An aspartate lying just beyond a run of small and hydrophobic helical residues marks the site considered here, on a plasmid stabilization protein from an unclassified member of the Planctomycetota. The binder is a 122-residue nanobody. All structures and binding changes are computational predictions, not experimental observations.

Target sequence: MTFYKIVIKPGAERDLKGIDMAVLPRIAGAIDGLASNPRSTNTQKIKGSAEDYRLRVGSYRILYKIYEKEKVVDVFAIKHRREAYR

Starting nanobody: QVQLVESGGGSVQAGGSLRLSCAASGSAASANFMGWYRQAPGKQRELVAAILLGVVTNYADFVKGRFTISRDNAKNTVYLQMNSLKPEDTAVYYCKASRYWGAGGDEAYEYWGQGTQVTVSS

Structure prediction before any mutation:
Amino acid sequence: MTFYKIVIKPGAERDLKGIDMAVLPRIAGAIDGLASNPRSTNTQKIKGSAEDYRLRVGSYRILYKIYEKEKVVDVFAIKHRREAYR
Amino acid sequence: QVQLVESGGGSVQAGGSLRLSCAASGSAASANFMGWYRQAPGKQRELVAAILLGVVTNYADFVKGRFTISRDNAKNTVYLQMNSLKPEDTAVYYCKASRYWGAGGDEAYEYWGQGTQVTVSS
């Protein structure tokens, strides 16, 4: 089984601090799950970006890049669905 | 079978400080969610502070910068530094360690400590 290293960028860390504490465990679990499966059925490539993916968690989207050669998942933002544009 | 041990509770005067410790062992040491909850008599248990993925801290609004959660990875121990304590902070404080899976947020496991009493006098 291939595992990816999860990197959480400062912007995503800041986004996490603004999220309701009740939702945080689900978001943390979803991010952690990317280490073993960064391309699940709940993920989509973002239109207009070669490396950007999003993972839906309730009303939130986890935005990340996959660096396949390095085996890194780079989580760069966590946005409410209404705020998650290109 | 005891996976979490809390310590550091006690009695202090208002304005004082206490530092709570929660030592994790076994499966609890690999949790991706660790947090402190509190329960005052006659009230529901409420989340006070959490540390997620070992890096991201979050706090309830009533903390207002008075409490700091941190983790010592070498000791698998989570701390709650409580400053400027108020009588309203009087409660039993519980450590929780959980591991959540996937986008659905299902818990793989959940462990609670036995609790440590914090009493803040006027």

Numbering is sequential along each chain and follows no antibody scheme. Residues belong to the binder unless labelled as the target's. Each mutant derives from the template, the best design so far.

Initially, N32 in CDR1 and R99 in CDR3 engage the aspartate, target D32. CDR2 covers a hydrophobic patch that includes target I8, L16, M21, L24 and A28, while F33 and Y100 rest against target P25.

The first mutant combines L to Y at position 52 with L to W at position 53, both in CDR2. L52 contacts target L24 and A28, and L53 contacts target I8, A28, I31 and D32. If these substitutions go ahead, the template is predicted to remain the better binder. No reliable binding arrangement emerges, perhaps because the adjacent rings crowd each other over the helix.

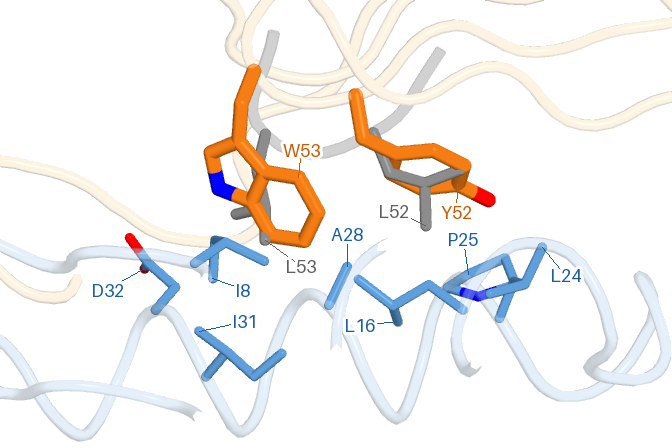
L to Y at position 52 and L to W at position 53 near target L24, A28 and I31, with old side chains gray, new ones orange and target residues blue. Dashes in these pictures mark polar contacts in a single prediction; the text goes by what most predictions agree on, which may be fewer bonds.

In CDR3, Y to H at position 100 accompanies A to L at position 103. Y100 lies against target P25, while A103 grazes target A30, N42 and L55 through V57. Within the binder, this pair decreases predicted affinity. The mutant cannot be placed with confidence, so contacts offer no explanation.

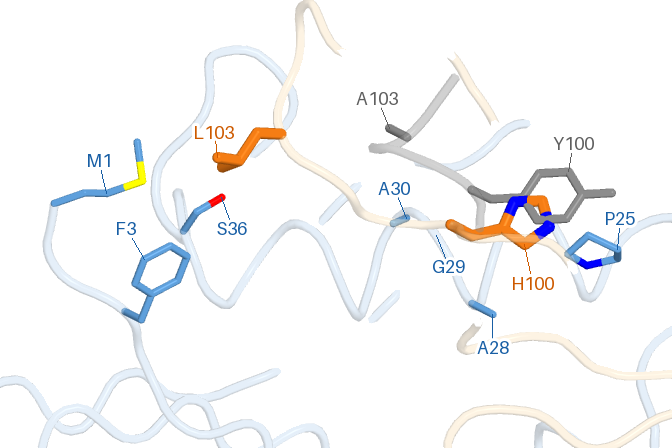
Y to H at position 100 and A to L at position 103, overlaid on the template's pose near target P25 and A30.

N to L at position 58 is paired with A to Y at the lightly engaged position 103. N58, in CDR2, hydrogen-bonds to the backbone of target L16 and touches target M21 and L24. All told, the mutant is expected to bind more weakly. Its placement is uncertain, though tyrosine may need more room than alanine's site affords.

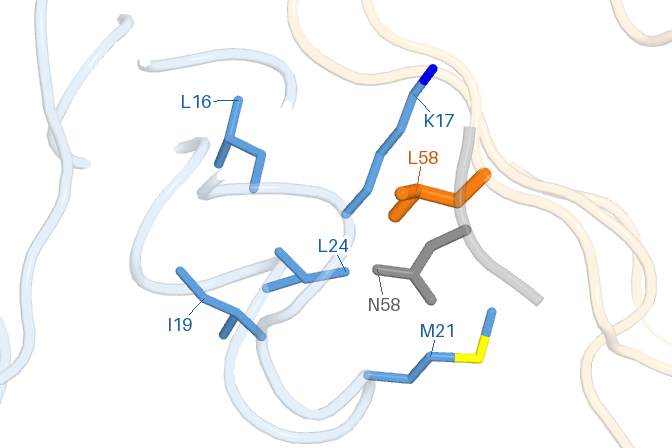
N to L at position 58, beside target L16, M21 and L24.

The next mutant carries V to I at position 55, N to V at position 58 and W to I at position 101. V55 and W101 only brush target I8 and G29, respectively, and N58 bonds to the target backbone. With these substitutions, the template is predicted to be outperformed, and all three are carried forward. I55 now packs against target I8, V58 meets target K17, M21 and L24, and I101 stays peripheral. Better hydrophobic packing plausibly outweighs the loss of hydrogen bonds from N58 to target L16 and from T57 to target K17.

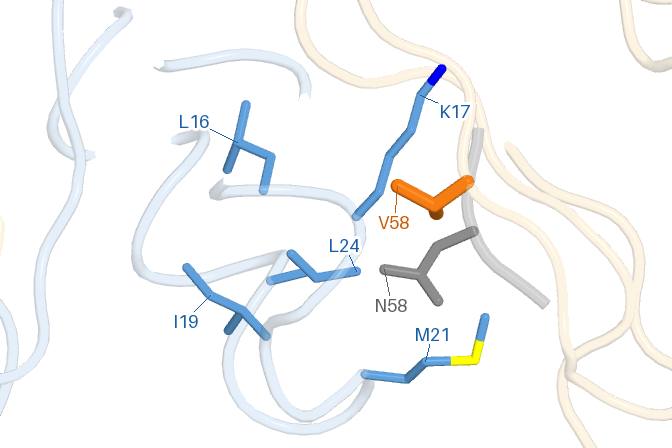
N to V at position 58, beside target K17, M21 and L24.

CDR2 then receives L to N at position 53, V to K at position 56 and V to W at position 58. In the new template, L53 touches target A28, I31 and D32; V56 touches target I8, E13 and L16; and V58 touches target K17, M21 and L24. Together the changes sharply decrease predicted affinity. No dependable complex results, and polar groups probably suit this largely nonpolar patch poorly.

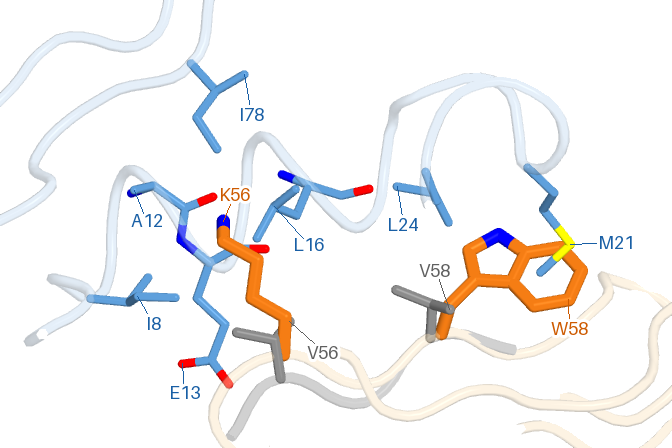
V to K at position 56 and V to W at position 58, overlaid on the template's pose near target E13, L16 and M21.

Another mutant joins L to V at position 52, V to I at position 56 and G to Y at position 102. L52 and V56 sit on the hydrophobic patch, while G102 in CDR3 hydrogen-bonds, backbone to backbone, with target G29 and A30. Overall, modelled binding is weaker. Position 56 keeps its partners, but V52 no longer reaches target L24, Y102 makes no stable contact, and the backbone bond between A103 and target R26 disappears. Glycine's lack of a side chain may be what lets the loop approach the helix.

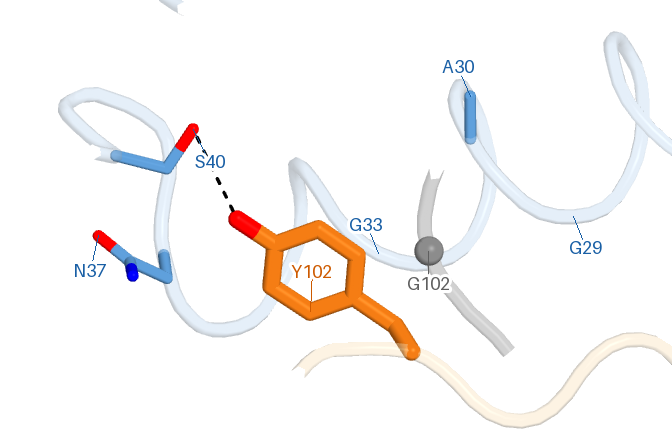
G to Y at position 102, near target G29 and A30.

F to W at position 33 and L to F at position 52 enlarge side chains that touch target P25 and target L24 and A28, respectively. If both are made, the template is expected to stay ahead. W33 additionally reaches target L24, F52 target L16 and Y100 target R26. However, V56 leaves target E13, and CDR3 loses backbone bonds to target A30 and R26. The combined bulk may displace that loop.

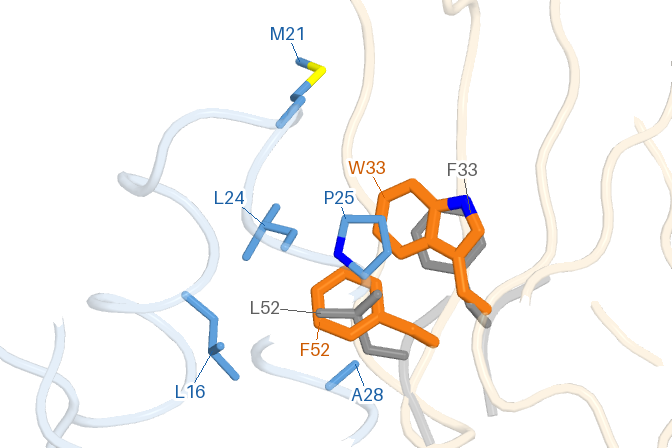
F to W at position 33 and L to F at position 52, near target L16, L24 and P25.

N to S at position 32 comes with L to Q at position 53. N32 hydrogen-bonds to target D32, and L53 lies on target A28, I31 and D32. These changes lower the binder's computed affinity. Q53 gains a hydrogen bond to the backbone of target A28, but target D32 loses both its hydrogen bond from position 32 and its salt bridge with R99. CDR3 bonds to target A30 and R26 also lapse, so the losses probably exceed the gain.

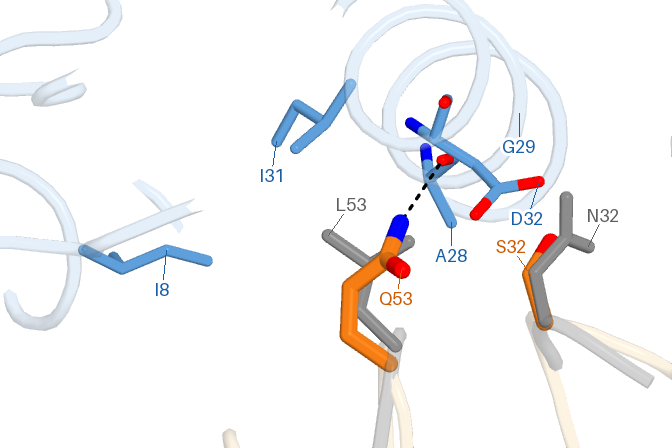
N to S at position 32 and L to Q at position 53, near target A28, I31 and D32.

Next come I to K at position 55, T to Y at position 57 and G to F at position 102. I55 contacts target I8, T57 skims target K17, and G102 bonds to target G29 and A30. All told, the mutant is predicted to bind far more weakly. It finds no convincing orientation, possibly because it brings charge to a hydrophobic contact and bulk to a close backbone approach.

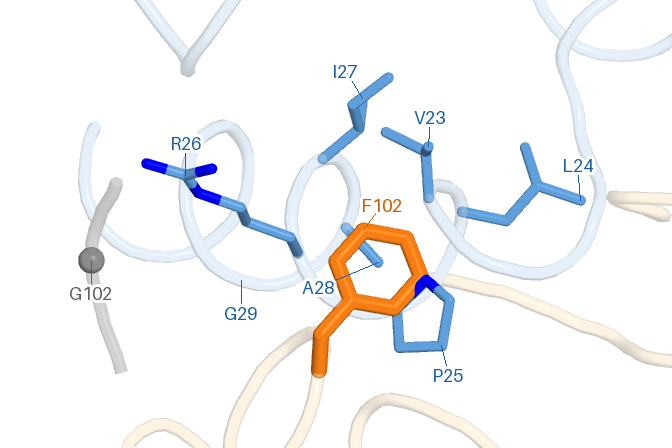
G to F at position 102, overlaid on the template's pose near target P25, R26 and G29.

L to F at position 52 recurs, now with D to Y at position 106 in CDR3. L52 touches target L24 and A28, whereas D106 has no persistent partner on the target. If this pair goes ahead, the template is predicted to be surpassed, and both substitutions are retained. F52 rests on target L24 and P25, I55 gains target E13, and N32 and L53 draw back from target D32. The ring may suit the flat proline surface, although Y106, still without a stable contact, could contribute indirectly.

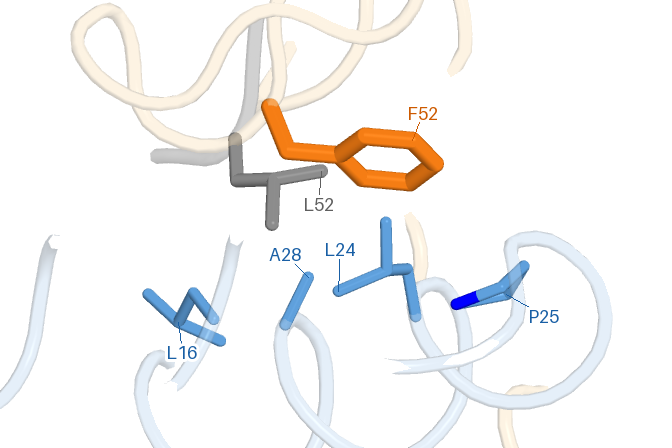
L to F at position 52, beside target L24, P25 and A28.

CDR3 next takes R to D at position 99, I to W at position 101 and G to M at position 102. R99 forms the salt bridge with target D32, I101 grazes target G29 and D32, and G102 bonds to target G29. Within the binder, these changes greatly decrease predicted affinity. The bound geometry is unresolved, but repulsion between aspartates and the loss of glycine are both plausible causes.

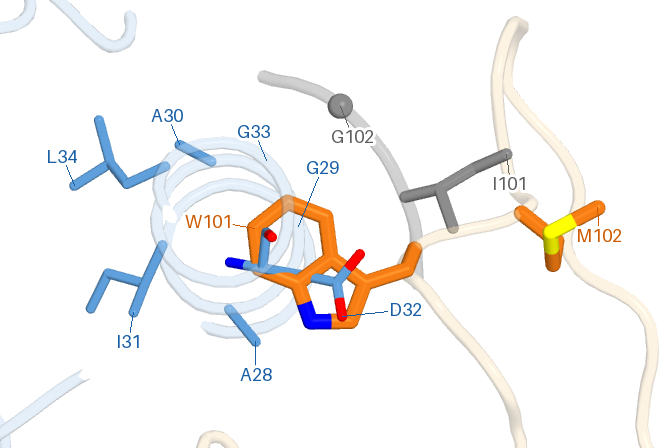
I to W at position 101 and G to M at position 102, overlaid on the template's pose near target G29, A30 and D32.

L to W at position 53, R to L at position 99 and A to D at position 103 are made together. L53 contacts target I8 and A28, R99 pairs with target D32, and A103 has a backbone bond to target R26 and touches target V57. On balance, computed binding is far weaker. W53 adds target I31 and a hydrogen bond to target D32, and D103 adds a bond to target N42, but L99 has no lasting contact. The additions apparently cannot replace the salt bridge.

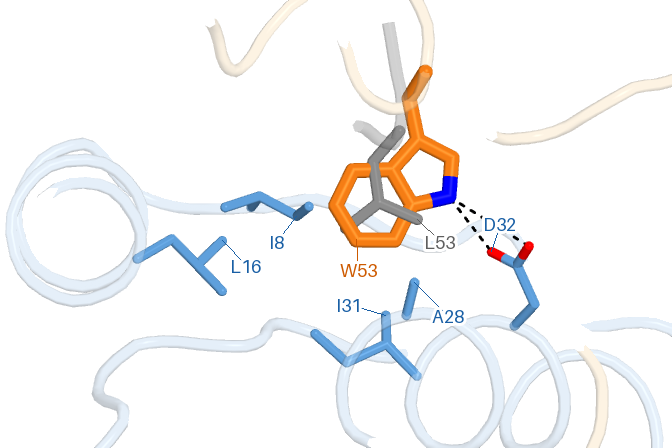
L to W at position 53, among target I8, A28, I31 and D32.

V to F at position 58 and Y to I at position 100 alter residues resting on target M21 and P25, respectively. With both in place, the template is expected to remain the stronger binder. Those contacts persist, and F58 also reaches target L24, so the contact pattern does not account for the decline.

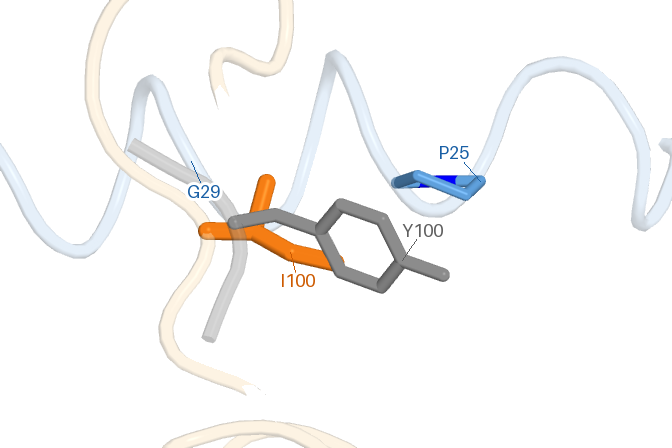
Y to I at position 100, near target P25 and G29.

A further mutant has Y to E at position 100, I to V at position 101 and G to Y at position 105. Y100 covers target P25, I101 brushes target G29 and D32, and G105 brushes target P25 and R26. The set markedly reduces modelled affinity. No trustworthy pose is obtained; glutamate is probably a poor replacement for a ring lying against proline.

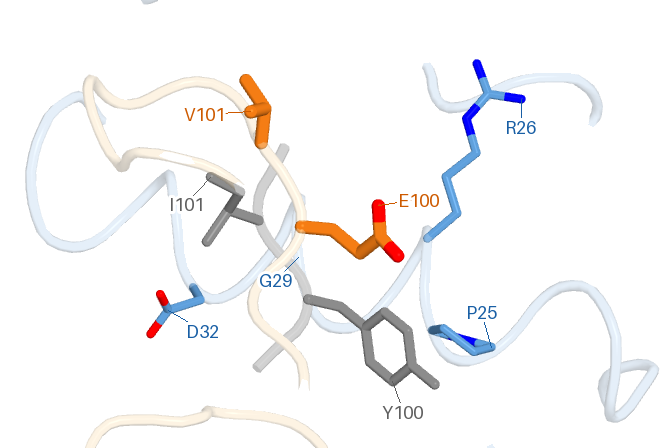
Y to E at position 100 and I to V at position 101, near target P25, G29 and D32.

N to G at position 32 and L to G at position 53 accompany A to S at position 103. N32 lightly touches target A28, G29 and D32, L53 contacts target I8 and A28, and A103 engages target R26 and V57. Taken together, they are predicted to make binding much weaker. The complex is poorly defined, perhaps because the glycines remove packing surface and loosen the loops.

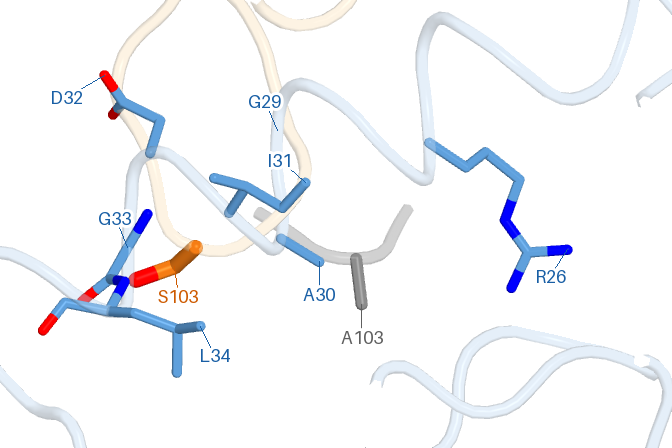
A to S at position 103, overlaid on the template's pose near target R26, G29 and A30.

L to Y at position 53 is combined with I to T at position 101. L53 sits against target I8 and A28, and I101 skims target G29 and D32. If these go ahead, the template is predicted to be much the better binder. Y53 hydrogen-bonds to the backbone of target A28 and trades target I8 for I31, while T101 bonds to target D32. The new bonds may not repay the cost of removing polar groups from water.

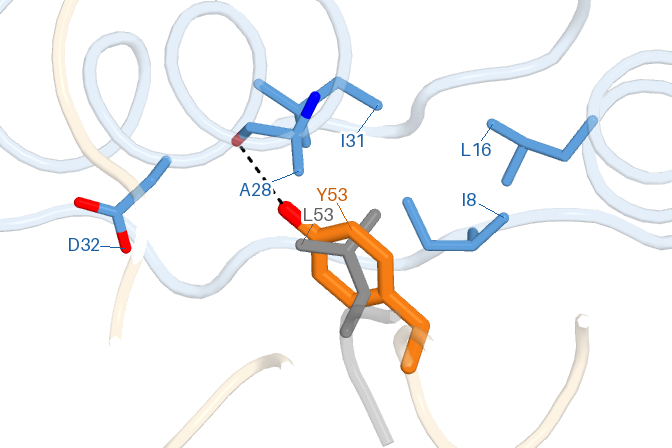
L to Y at position 53, near target I8, A28 and I31.

N to Q at position 32 and G to L at position 104 affect marginal contacts, the former with target A28, G29 and D32 and the latter with target R26. Within the binder, the pair steeply decreases expected affinity. No secure placement emerges, and such light contacts do not explain the loss, though CDR3 may depend on glycine's backbone freedom.

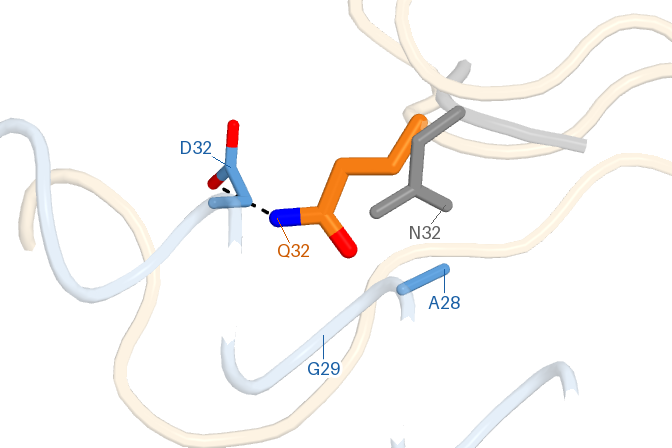
N to Q at position 32, near target A28, G29 and D32.

F to M at position 33 is paired with F to Y at position 52. In this template F33 has no consistent target contact, and F52 lies on target L24 and P25. All told, the mutant is predicted to bind more strongly, and it becomes the template. Y52 keeps the same partners and M33 gains none, leaving the improvement unexplained by contacts.

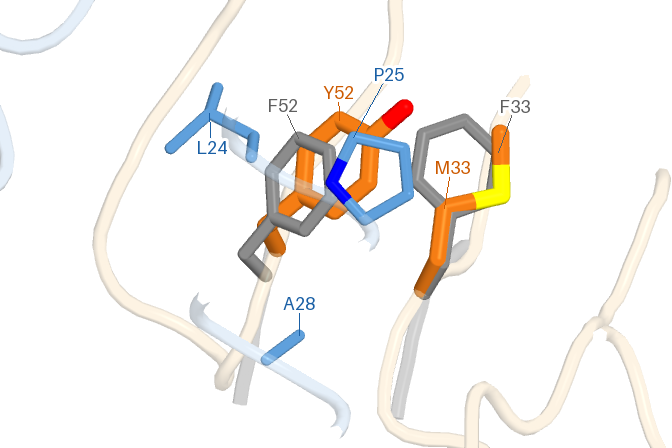
F to M at position 33 and F to Y at position 52, near target L24, P25 and A28.

This mutant is the best design overall and is predicted to bind far better than the starting nanobody, from which it differs by M33, Y52, I55, V58, I101 and Y106.

Final sequence: QVQLVESGGGSVQAGGSLRLSCAASGSAASANMMGWYRQAPGKQRELVAAIYLGIVTVYADFVKGRFTISRDNAKNTVYLQMNSLKPEDTAVYYCKASRYIGAGGYEAYEYWGQGTQVTVSS

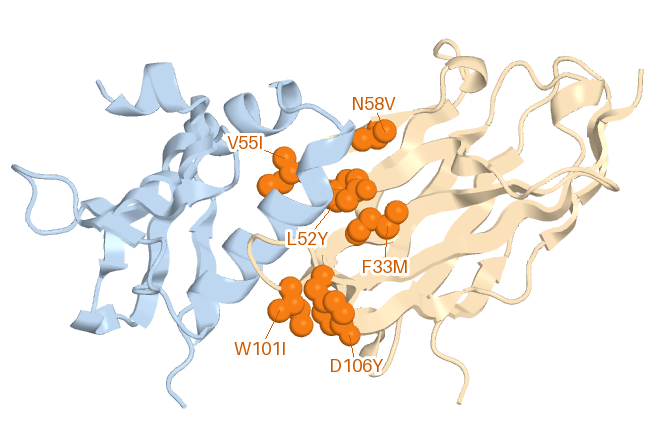
The whole final complex, with the target pale blue, the binder pale orange and side chains that differ from the start shown as orange spheres.

The final interface is modelled with confidence, but every mutant carries several substitutions, so preferences at single positions remain inferences. In CDR2, the predictions favor an aromatic ring at position 52 against target L24 and P25, followed by medium-sized aliphatic side chains: L53 on target L16 and A28, I55 on target I8, E13 and L16, V56 on target L16 and L24, and V58 on target M21. In CDR3, they favor arginine at position 99 opposite target D32, tyrosine at position 100 on target P25, glycine at position 102 for backbone bonds to target G29 and A30, and alanine at position 103 beside target R26 and V57.

The predictions disfavor replacing L53, even with residues that add hydrogen bonds, as well as lysine on the hydrophobic patch, aromatic rings at position 58, loss of the salt bridge and bulky side chains at positions 102 to 105. The preferred binder pairs a closely fitting hydrophobic CDR2 with a CDR3 that meets the target's aspartate and stays slim enough to lay its backbone against the helix.